# Side-chain swaps in a minibinder against a DUF4154 protein

A phenylalanine near the N terminus of the target, a DUF4154 domain-containing protein from Bacteroidota, is flanked by the first and third helices of an 83-residue minibinder. The binder's second helix lies across a separate patch rich in methionines and aromatic residues. All structures and outcomes described here are computed predictions, plausible but untested by experiment.

Target sequence: MKMFKALAVAALLISGSTYAQERSVEEVYSMMVFNFTKYVQWPDHAGSGEFVIGVVGNADIYNTLNGWYGGKPRGTKTYVIKKFANASEVTDCHVLFIDKSKSSEFEAANNKVKGKGTLVITDKNGLGEKGSGINFKMVDNKLKFELNQKAIEASNLKVSGALSSMAILI

Starting binder: SSEDEEELEELEAELIELLEEYDEAIESGDEEKAEEVKMKIYEVIWRIIIVMVNLIVAGSKEWQPKISRLIDFILPTFPALEQ

In silico complex, binder last:
């Protein structure tokens, strides 16, 4: 049961003379999207089935999430990652991440999941005010996020105090 | 920047300490402590992610090896914590 000590030591020791691999913000966004799910409780959290994370318009975020988390357990549920090319392909999901490149389709995508227990996550100034539950933004070159309390409540989602304390509340 | 570098190192050290605490709580069967420590781990990971984003956006190449190793460490840690 000392799994994490071995992982931590291995991570620190492996790095000797290997070449650095460039990383993109998309891979880090994948980790943020997944981490948000730890602070949010869905109306169907006790049931079995699929916990669906939908990604609109970003193959790299989809591939990262699906590669690490697809098929993994979430309590009595199983993570399923879905890729949507655009808003018209959106189906019901627990999380809907809308890539910045698809921000013009926000209203269409949001309308498909509005009120259905979906956490909508976006990355474009103004979309928090327009009803996205979580919206990433840069403030003075630091990454922050907006939390739209009305949208969260309208979707019957519960957000921990820890997440709220880190957010820009709108 | 050197401030972001220092912050990232401090957060990495804190993450290692919390992972050790988590292992100890699991070994002792203290489920309440394990859950408490797990939530602290998620908070530290969040802070690490923010610093990494800031370094990537700033185009800092000197931190790419550390960033890559942290990403490779963090990604499997999430499913392991849910076991």
């Amino acid at each position: 049961m000392k799994m994490f000590k071995a992982l931590a030591v291995a991570a620190l020791l492996i790095s000797g003379s290997t070449y650095a691999q460039e990383r993109s913000v998309e891979e880090v966004y994948s980790m943020m999207v997944f981490n948000f799910t730890k602070y949010v409780q869905w109306p169907d959290h006790a049931g079995s089935g699929e916990f669906v994370i939908g990604v609109v318009g970003n193959a790299d975020i989809y591939n990262t999430l699906n590669g690490w988390y697809g098929g993994k357990p979430r309590g009595t549920k199983t993570y399923v990652i879905k890729k949507f090319a655009n808003a018209s392909e959106v189906t019901d999901c627990h999380v809907l991440f809308i890539d910045k490149s698809k921000s013009s389709e926000f209203e269409a995508a949001n309308n498909k999941v509005k009120g259905k227990g979906t956490l909508v996550i976006t990355d474009k100034n103004g979309l928090g005010e327009k009803g996205s539950g979580i919206n990433f933004k840069m403030v003075d070159n630091k990454l922050k996020f907006e939390l739209n309390q009305k949208a969260i409540e309208a979707s019957n989602l519960k957000v921990s105090g820890a997440l709220s304390s880190m957010a820009i509340l709108i | 920047s050197s401030e972001d570098e220092e912050e990232l190192e401090e957060l990495e050290a804190e993450l290692i300490e919390l992972l050790e605490e988590y292992d100890e709580a699991i070994e002792s069967g203290d489920e309440e402590k394990a859950e408490e420590v797990k939530m602290k781990i998620y908070e530290v990971i969040w802070r690490i992610i923010i610093v990494m984003v800031n370094l990537i956006v700033a185009g800092s190449k000197e931190w790419q090896p550390k960033i890559s190793r942290l990403i490779d460490f963090i990604l499997p840690t999430f499913p392991a914590l849910e076991q």

Each candidate is built from the incumbent, the best design so far, and compared with it.

## Phe78Glu

Phe78Glu is predicted to strengthen the interaction with the target. In the binder's third helix, Phe78 rests against target Phe34, Asn35 and Tyr69. Glutamate gives up that packing and forms a hydrogen bond with Asn35, while binder Ser68 stops packing against target Arg23. The amide and hydroxyl groups at this spot may suit a polar partner better than a phenyl ring. The swap is carried forward.

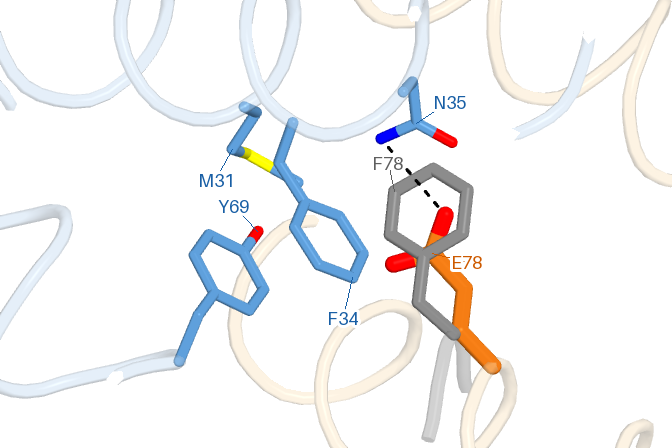
Phe78Glu near target Met31, Phe34, Asn35 and Tyr69, with the old side chain in gray, the new one in orange and target residues in blue. These views use one predicted model apiece and draw its polar contacts as dashes; only those that persist from model to model count as bonds in the text.

## Ile49Phe and Lys66Trp

In the calculations, Ile49Phe with Lys66Trp weakens binding severely. The candidate cannot be placed reliably on the target, so there are no new contacts to interpret. In the incumbent, Ile49 of the second helix touches target Met31, Met32 and Asn35, whereas Lys66 of the third helix has no consistent partner. A rigid ring at position 49 could crowd the interface, but the tryptophan's effect cannot be separated from it. Neither swap is kept.

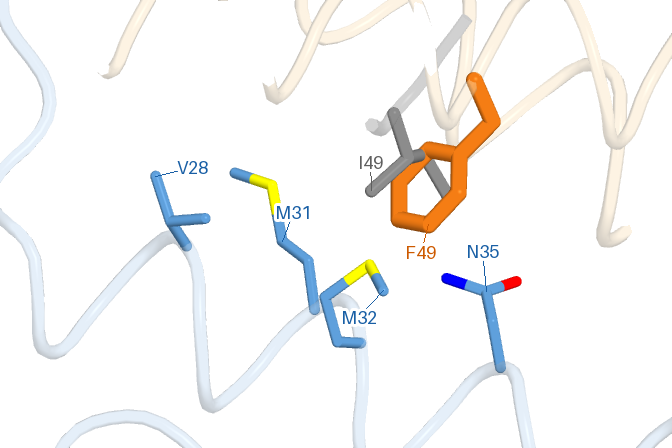
Ile49Phe with target Val28, Met31, Met32 and Asn35.

## Trp46Leu

Next to the incumbent, the Trp46Leu candidate is predicted to bind better. Trp46, in the binder's second helix, spans target Met32, Asn35, Phe36, Phe145 and Met166. Leucine retains Phe36 and Met166, loses the others and reaches Tyr39. Elsewhere, binder Phe73 trades target Leu7 for Val9. The largely nonpolar pocket may accommodate a compact aliphatic side chain more easily than a broad indole ring. Leu46 joins the incumbent.

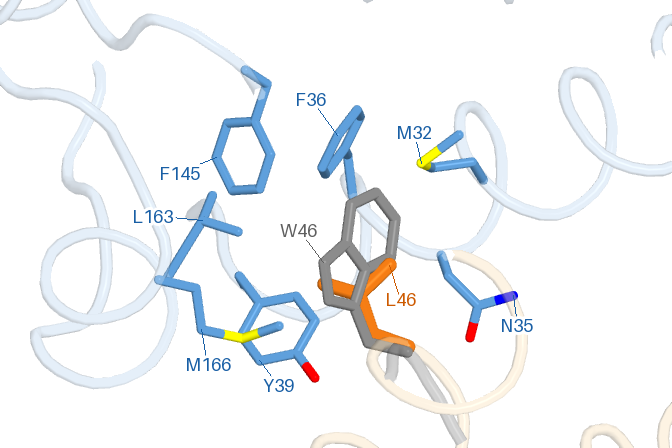
Trp46Leu among target Met32, Asn35, Phe36, Tyr39, Phe145, Leu163 and Met166.

## Tyr22Gln and Phe73Leu

Together, Tyr22Gln and Phe73Leu are expected to improve binding. In the binder's first helix, Gln22 touches target Phe4 just as tyrosine does. In the third, Phe73 meets target Val9 and Leu13, while its replacement meets Leu7, Ala8 and Ala11. Binder Ile26 also reaches Phe4, and binder Asp23 gains a contact with target Lys2 and hydrogen-bonds to the backbone of Met3 instead of packing against it.

The target's N-terminal helix appears to sit differently against the binder, although neither swap can take the credit alone. Both are carried forward.

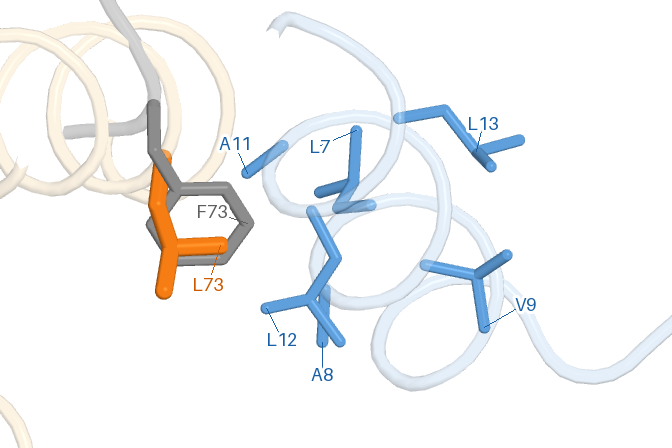
Phe73Leu beside target Leu7, Ala8, Val9, Ala11, Leu12 and Leu13.

## Asp4Glu

Asp4Glu leaves the predicted interaction essentially as it is. Either acid at this position in the binder's first helix forms a salt bridge with target Lys142, and the flexible lysine can probably adjust to the extra methylene. Binder Arg69 picks up a contact with target Leu12 without evident benefit. The incumbent keeps Asp4.

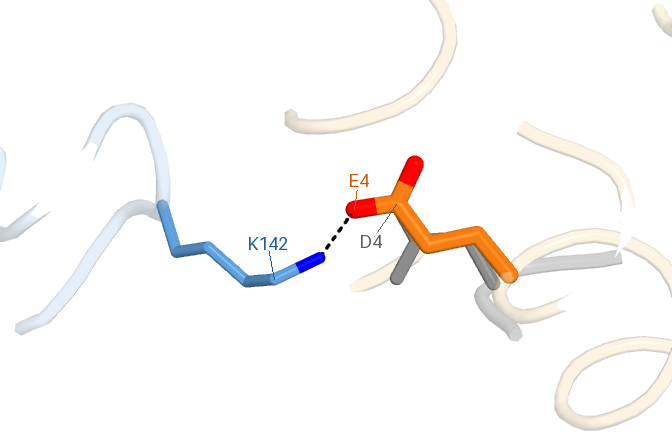
Asp4Glu opposite target Lys142.

## Ile49Asn

The calculations predict stronger binding for Ile49Asn. In the incumbent, Ile49 touches target Val28, Met31, Met32 and Asn35, of which asparagine keeps only Val28 and Met32. Nearby, binder Met39 reaches target Tyr39, binder Tyr42 gains a backbone hydrogen bond to Asn35, and binder Leu46 exchanges Tyr39 for Phe145. The hydrogen bond from binder Glu78 to Asn35 disappears.

Asparagine makes no hydrogen bond of its own to the target, so its contacts do not explain the gain. Removing the β-branched isoleucine may let the second helix settle more favorably. Asn49 is adopted.

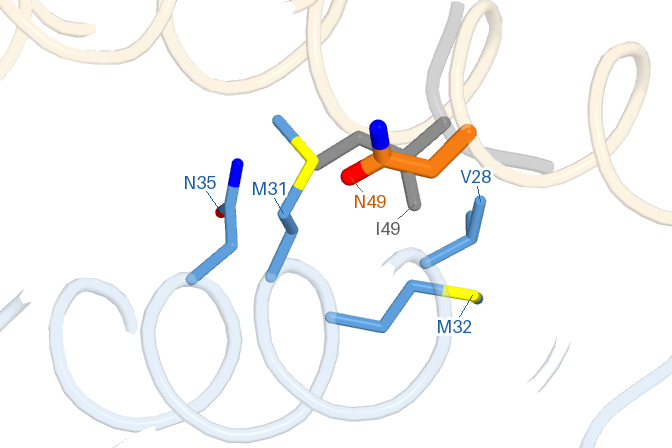
Ile49Asn facing target Val28, Met31, Met32 and Asn35.

## Leu73Val and Pro76Leu

Compared with the incumbent, the candidate carrying Leu73Val and Pro76Leu is predicted to bind about equally well. Binder position 73 moves from target Leu7, Ala8 and Ala11 to Val9, Leu12 and Leu13. Pro76 touches target Leu7, but Leu76 finds no lasting partner.

In the binder's first helix, Leu19 and Gln22 lose target Phe4 and Asp23 loses Lys2, while Leu19 gains Ala6 and Val9 and Ile16 gains Leu13. The target's N-terminal helix seems to exchange one nonpolar fit for a comparable one. Neither swap is retained.

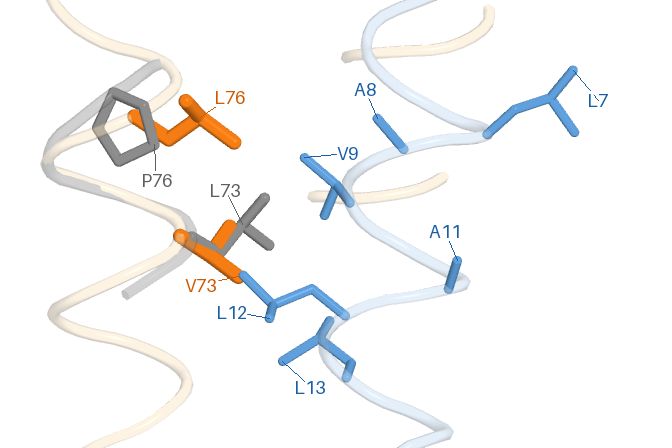
Leu73Val and Pro76Leu along target Leu7, Ala8, Val9, Ala11, Leu12 and Leu13.

## Asn49Leu

Asn49Leu is expected to leave binding much as it is. Leucine adds target Met31 to the Val28 and Met32 contacts that asparagine makes. Binder Ile50 gains target Phe145 and binder Leu75 gains Met31, while binder Ile56 loses target Ser24.

Polarity therefore seems unnecessary at position 49. Asparagine and leucine both branch one carbon farther from the backbone than isoleucine, which suggests that shape matters more. Asn49 stays.

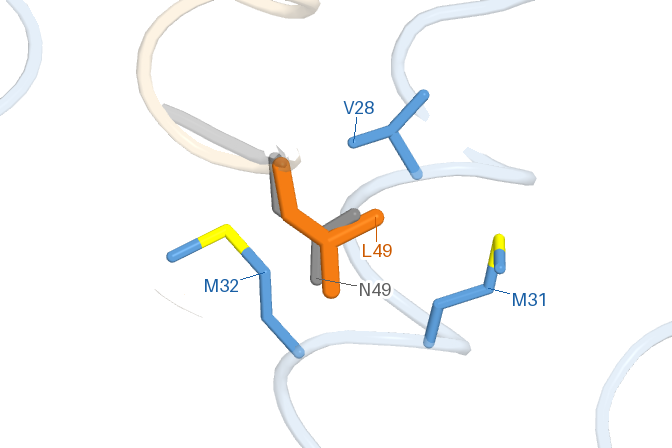
Asn49Leu with target Val28, Met31 and Met32.

## Ile26Asn and Pro76Arg

The combination of Ile26Asn and Pro76Arg has little predicted effect on the interaction. Ile26 lies against target Phe4, which asparagine only grazes, and Arg76 preserves proline's contact with target Leu7. Binder Asn49 and Leu75 gain target Met31, and binder Glu78 gains packing with Tyr69. Binder Met39 and Ile50 lose target Tyr39 and Met32, respectively. These changes may offset one another, or each may matter little. The incumbent stands.

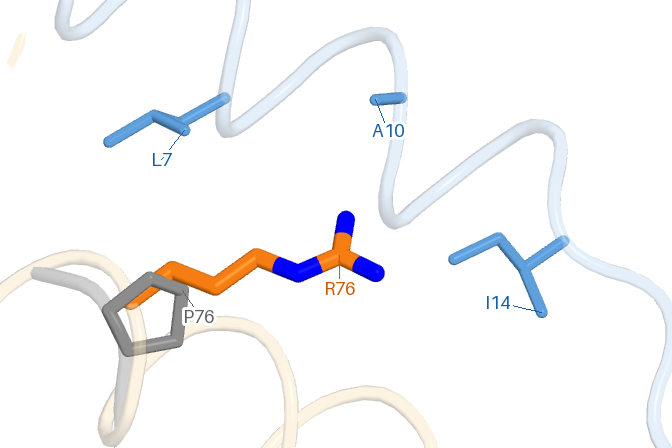
Pro76Arg near target Leu7, Ala10 and Ile14.

## Arg69Tyr

In the calculations, Arg69Tyr leaves binding about unchanged. Arg69, in the binder's third helix, runs along target Leu12 and Ser15. Tyrosine keeps both and adds Ala11, which binder Leu73 gives up. Binder Met39 also loses target Tyr39, and binder Glu43 loses Met166. The aliphatic stem of arginine may already supply as much nonpolar surface as this spot rewards. Arg69 remains.

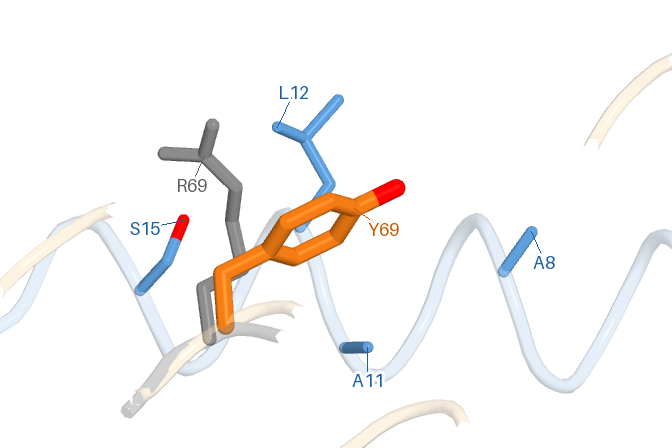
Arg69Tyr beside target Ala8, Ala11, Leu12 and Ser15.

## Asn54Leu

Next to the incumbent, the Asn54Leu candidate is predicted to bind far worse. Asn54, in the binder's second helix, touches target Lys142 and hydrogen-bonds to the backbone of Leu143, in a β-strand. Leucine touches Leu143 but cannot make that bond. The binder shifts on the target, and its Leu19, Gln22 and Asp23 lose their packing or hydrogen bonding with target Phe4.

The asparagine amide probably fixes the helix in place while satisfying a backbone group that leucine would leave unpaired. The swap is discarded.

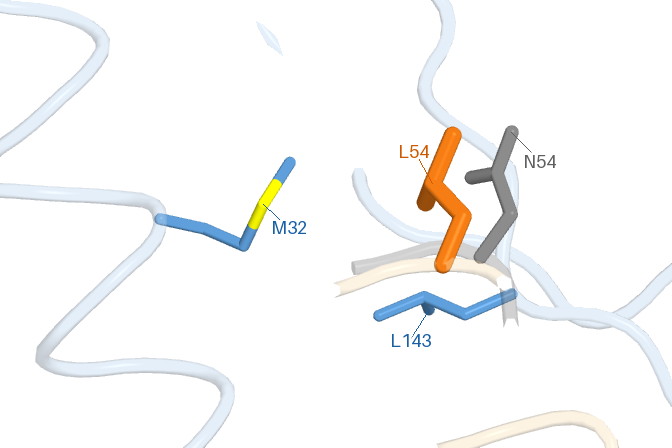
Asn54Leu near target Met32 and Leu143, with the old binder superimposed on the new pose.

## Ile26Phe

Ile26Phe is expected to make little difference to binding. Both side chains contact target Phe4 from the binder's first helix, and no other contact changes. Given the similar outcome for the candidate containing Asn26, this position is probably a tolerant edge of the Phe4 site. Ile26 is kept.

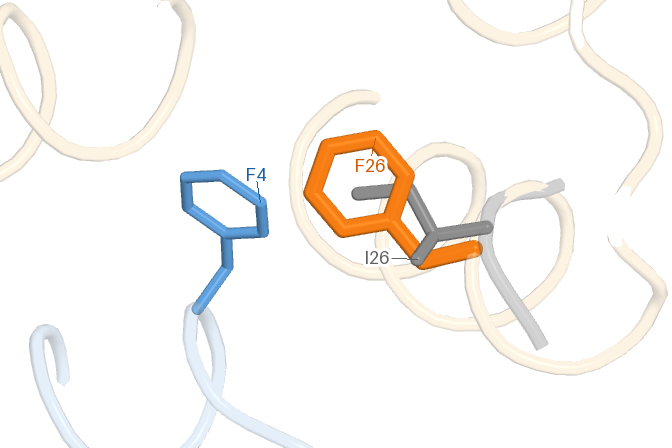
Ile26Phe against target Phe4.

## Asp4Glu in the Asn49 background

Asp4Glu, now made in an incumbent carrying Asn49, again leaves the predicted interaction about the same. Glutamate preserves the salt bridge to target Lys142 and also packs against that lysine. The extra reach appears to add little once the charges are paired, and Asp4 stays.

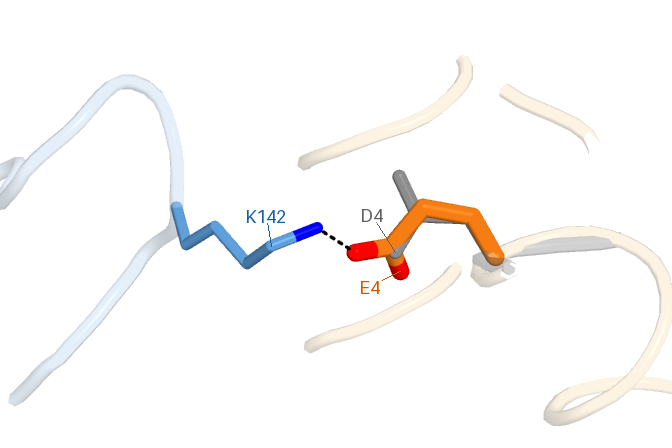
Asp4Glu with target Lys142.

## Glu43Ala

The calculations predict roughly unchanged binding for Glu43Ala. Glu43, in the binder's second helix, touches target Met166 and hydrogen-bonds to Tyr39 through its own backbone. Alanine keeps the bond, which needs no side chain, but loses Met166, as does binder Arg47. Those contacts with the methionine seem dispensable. The incumbent retains Glu43.

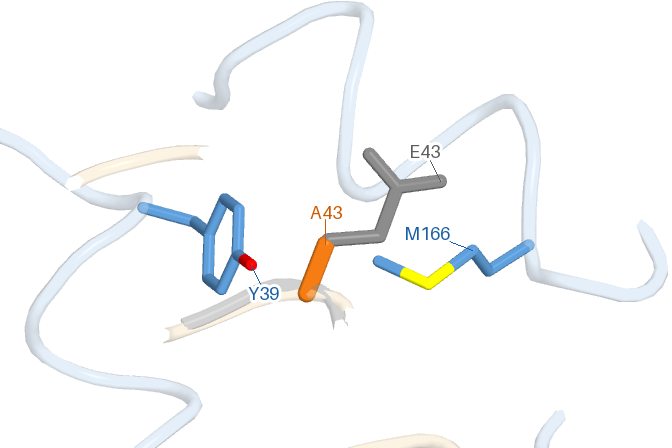
Glu43Ala near target Tyr39 and Met166.

## Gln22Tyr and Leu46Trp

Relative to the incumbent, the candidate with Gln22Tyr and Leu46Trp is predicted to bind far worse. It yields no dependable bound arrangement. In the incumbent, Gln22 touches target Phe4, and Leu46 sits among target Met32, Phe36, Phe145 and Met166.

The result agrees with the earlier preference for leucine at position 46, but does not isolate either swap. Both aromatic residues are present in the starting design, which does adopt a bound pose, so their cost probably depends on the intervening changes. Neither is restored.

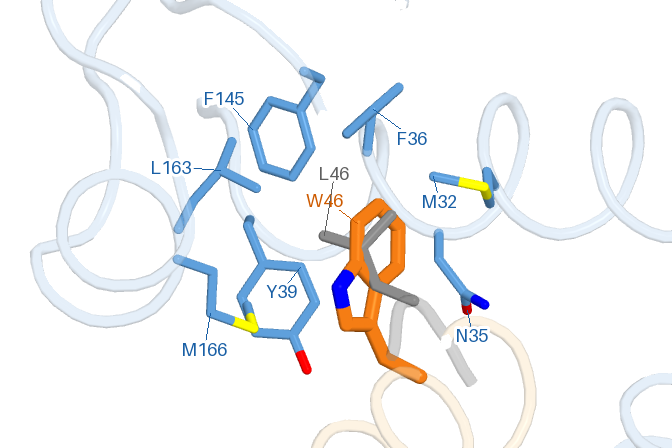
Leu46Trp among target Met32, Asn35, Phe36, Tyr39, Phe145, Leu163 and Met166.

## The resulting design

The best design overall carries Tyr22Gln, Trp46Leu, Ile49Asn, Phe73Leu and Phe78Glu. It is predicted to bind far better than the starting binder, and its interface is modelled with confidence.

Final binder: SSEDEEELEELEAELIELLEEQDEAIESGDEEKAEEVKMKIYEVILRINIVMVNLIVAGSKEWQPKISRLIDLILPTEPALEQ

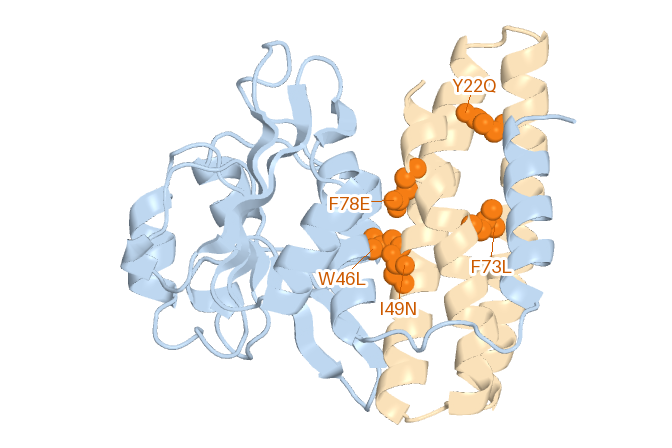
The final complex, with the target in pale blue, the binder in pale orange and side chains that differ from the start as orange spheres.

## What the target favors

The predictions favor moderately sized side chains along the binder's second helix. Leucine suits position 46, facing target Met32, Phe36, Phe145 and Met166, and asparagine or leucine suits position 49, facing Val28 and Met32. Position 54 favors asparagine, whose amide can bond to the backbone of target Leu143. On the third helix, glutamate is preferred to phenylalanine at position 78, where it finally touches target Phe34 and hydrogen-bonds to Tyr69.

The target's N-terminal helix favors Gln22 and Leu73 as a pair over their aromatic predecessors, with binder Asp23 bonding to its backbone. Either acid serves at binder position 4, opposite target Lys142, and positions 26, 43, 69 and 76 appear tolerant of the swaps tried. Salt bridges from binder Glu27, Lys61, Asp72 and Glu82 to target Lys2, Glu22, Arg23 and Lys38 also hold in the final model, though no swap tests them.

The predictions argue against replacing the amide at position 54 with leucine, against tryptophan at position 46 and, less certainly, against isoleucine or phenylalanine at position 49. Added bulk or extra contacts alone bring no dependable predicted gain on this surface.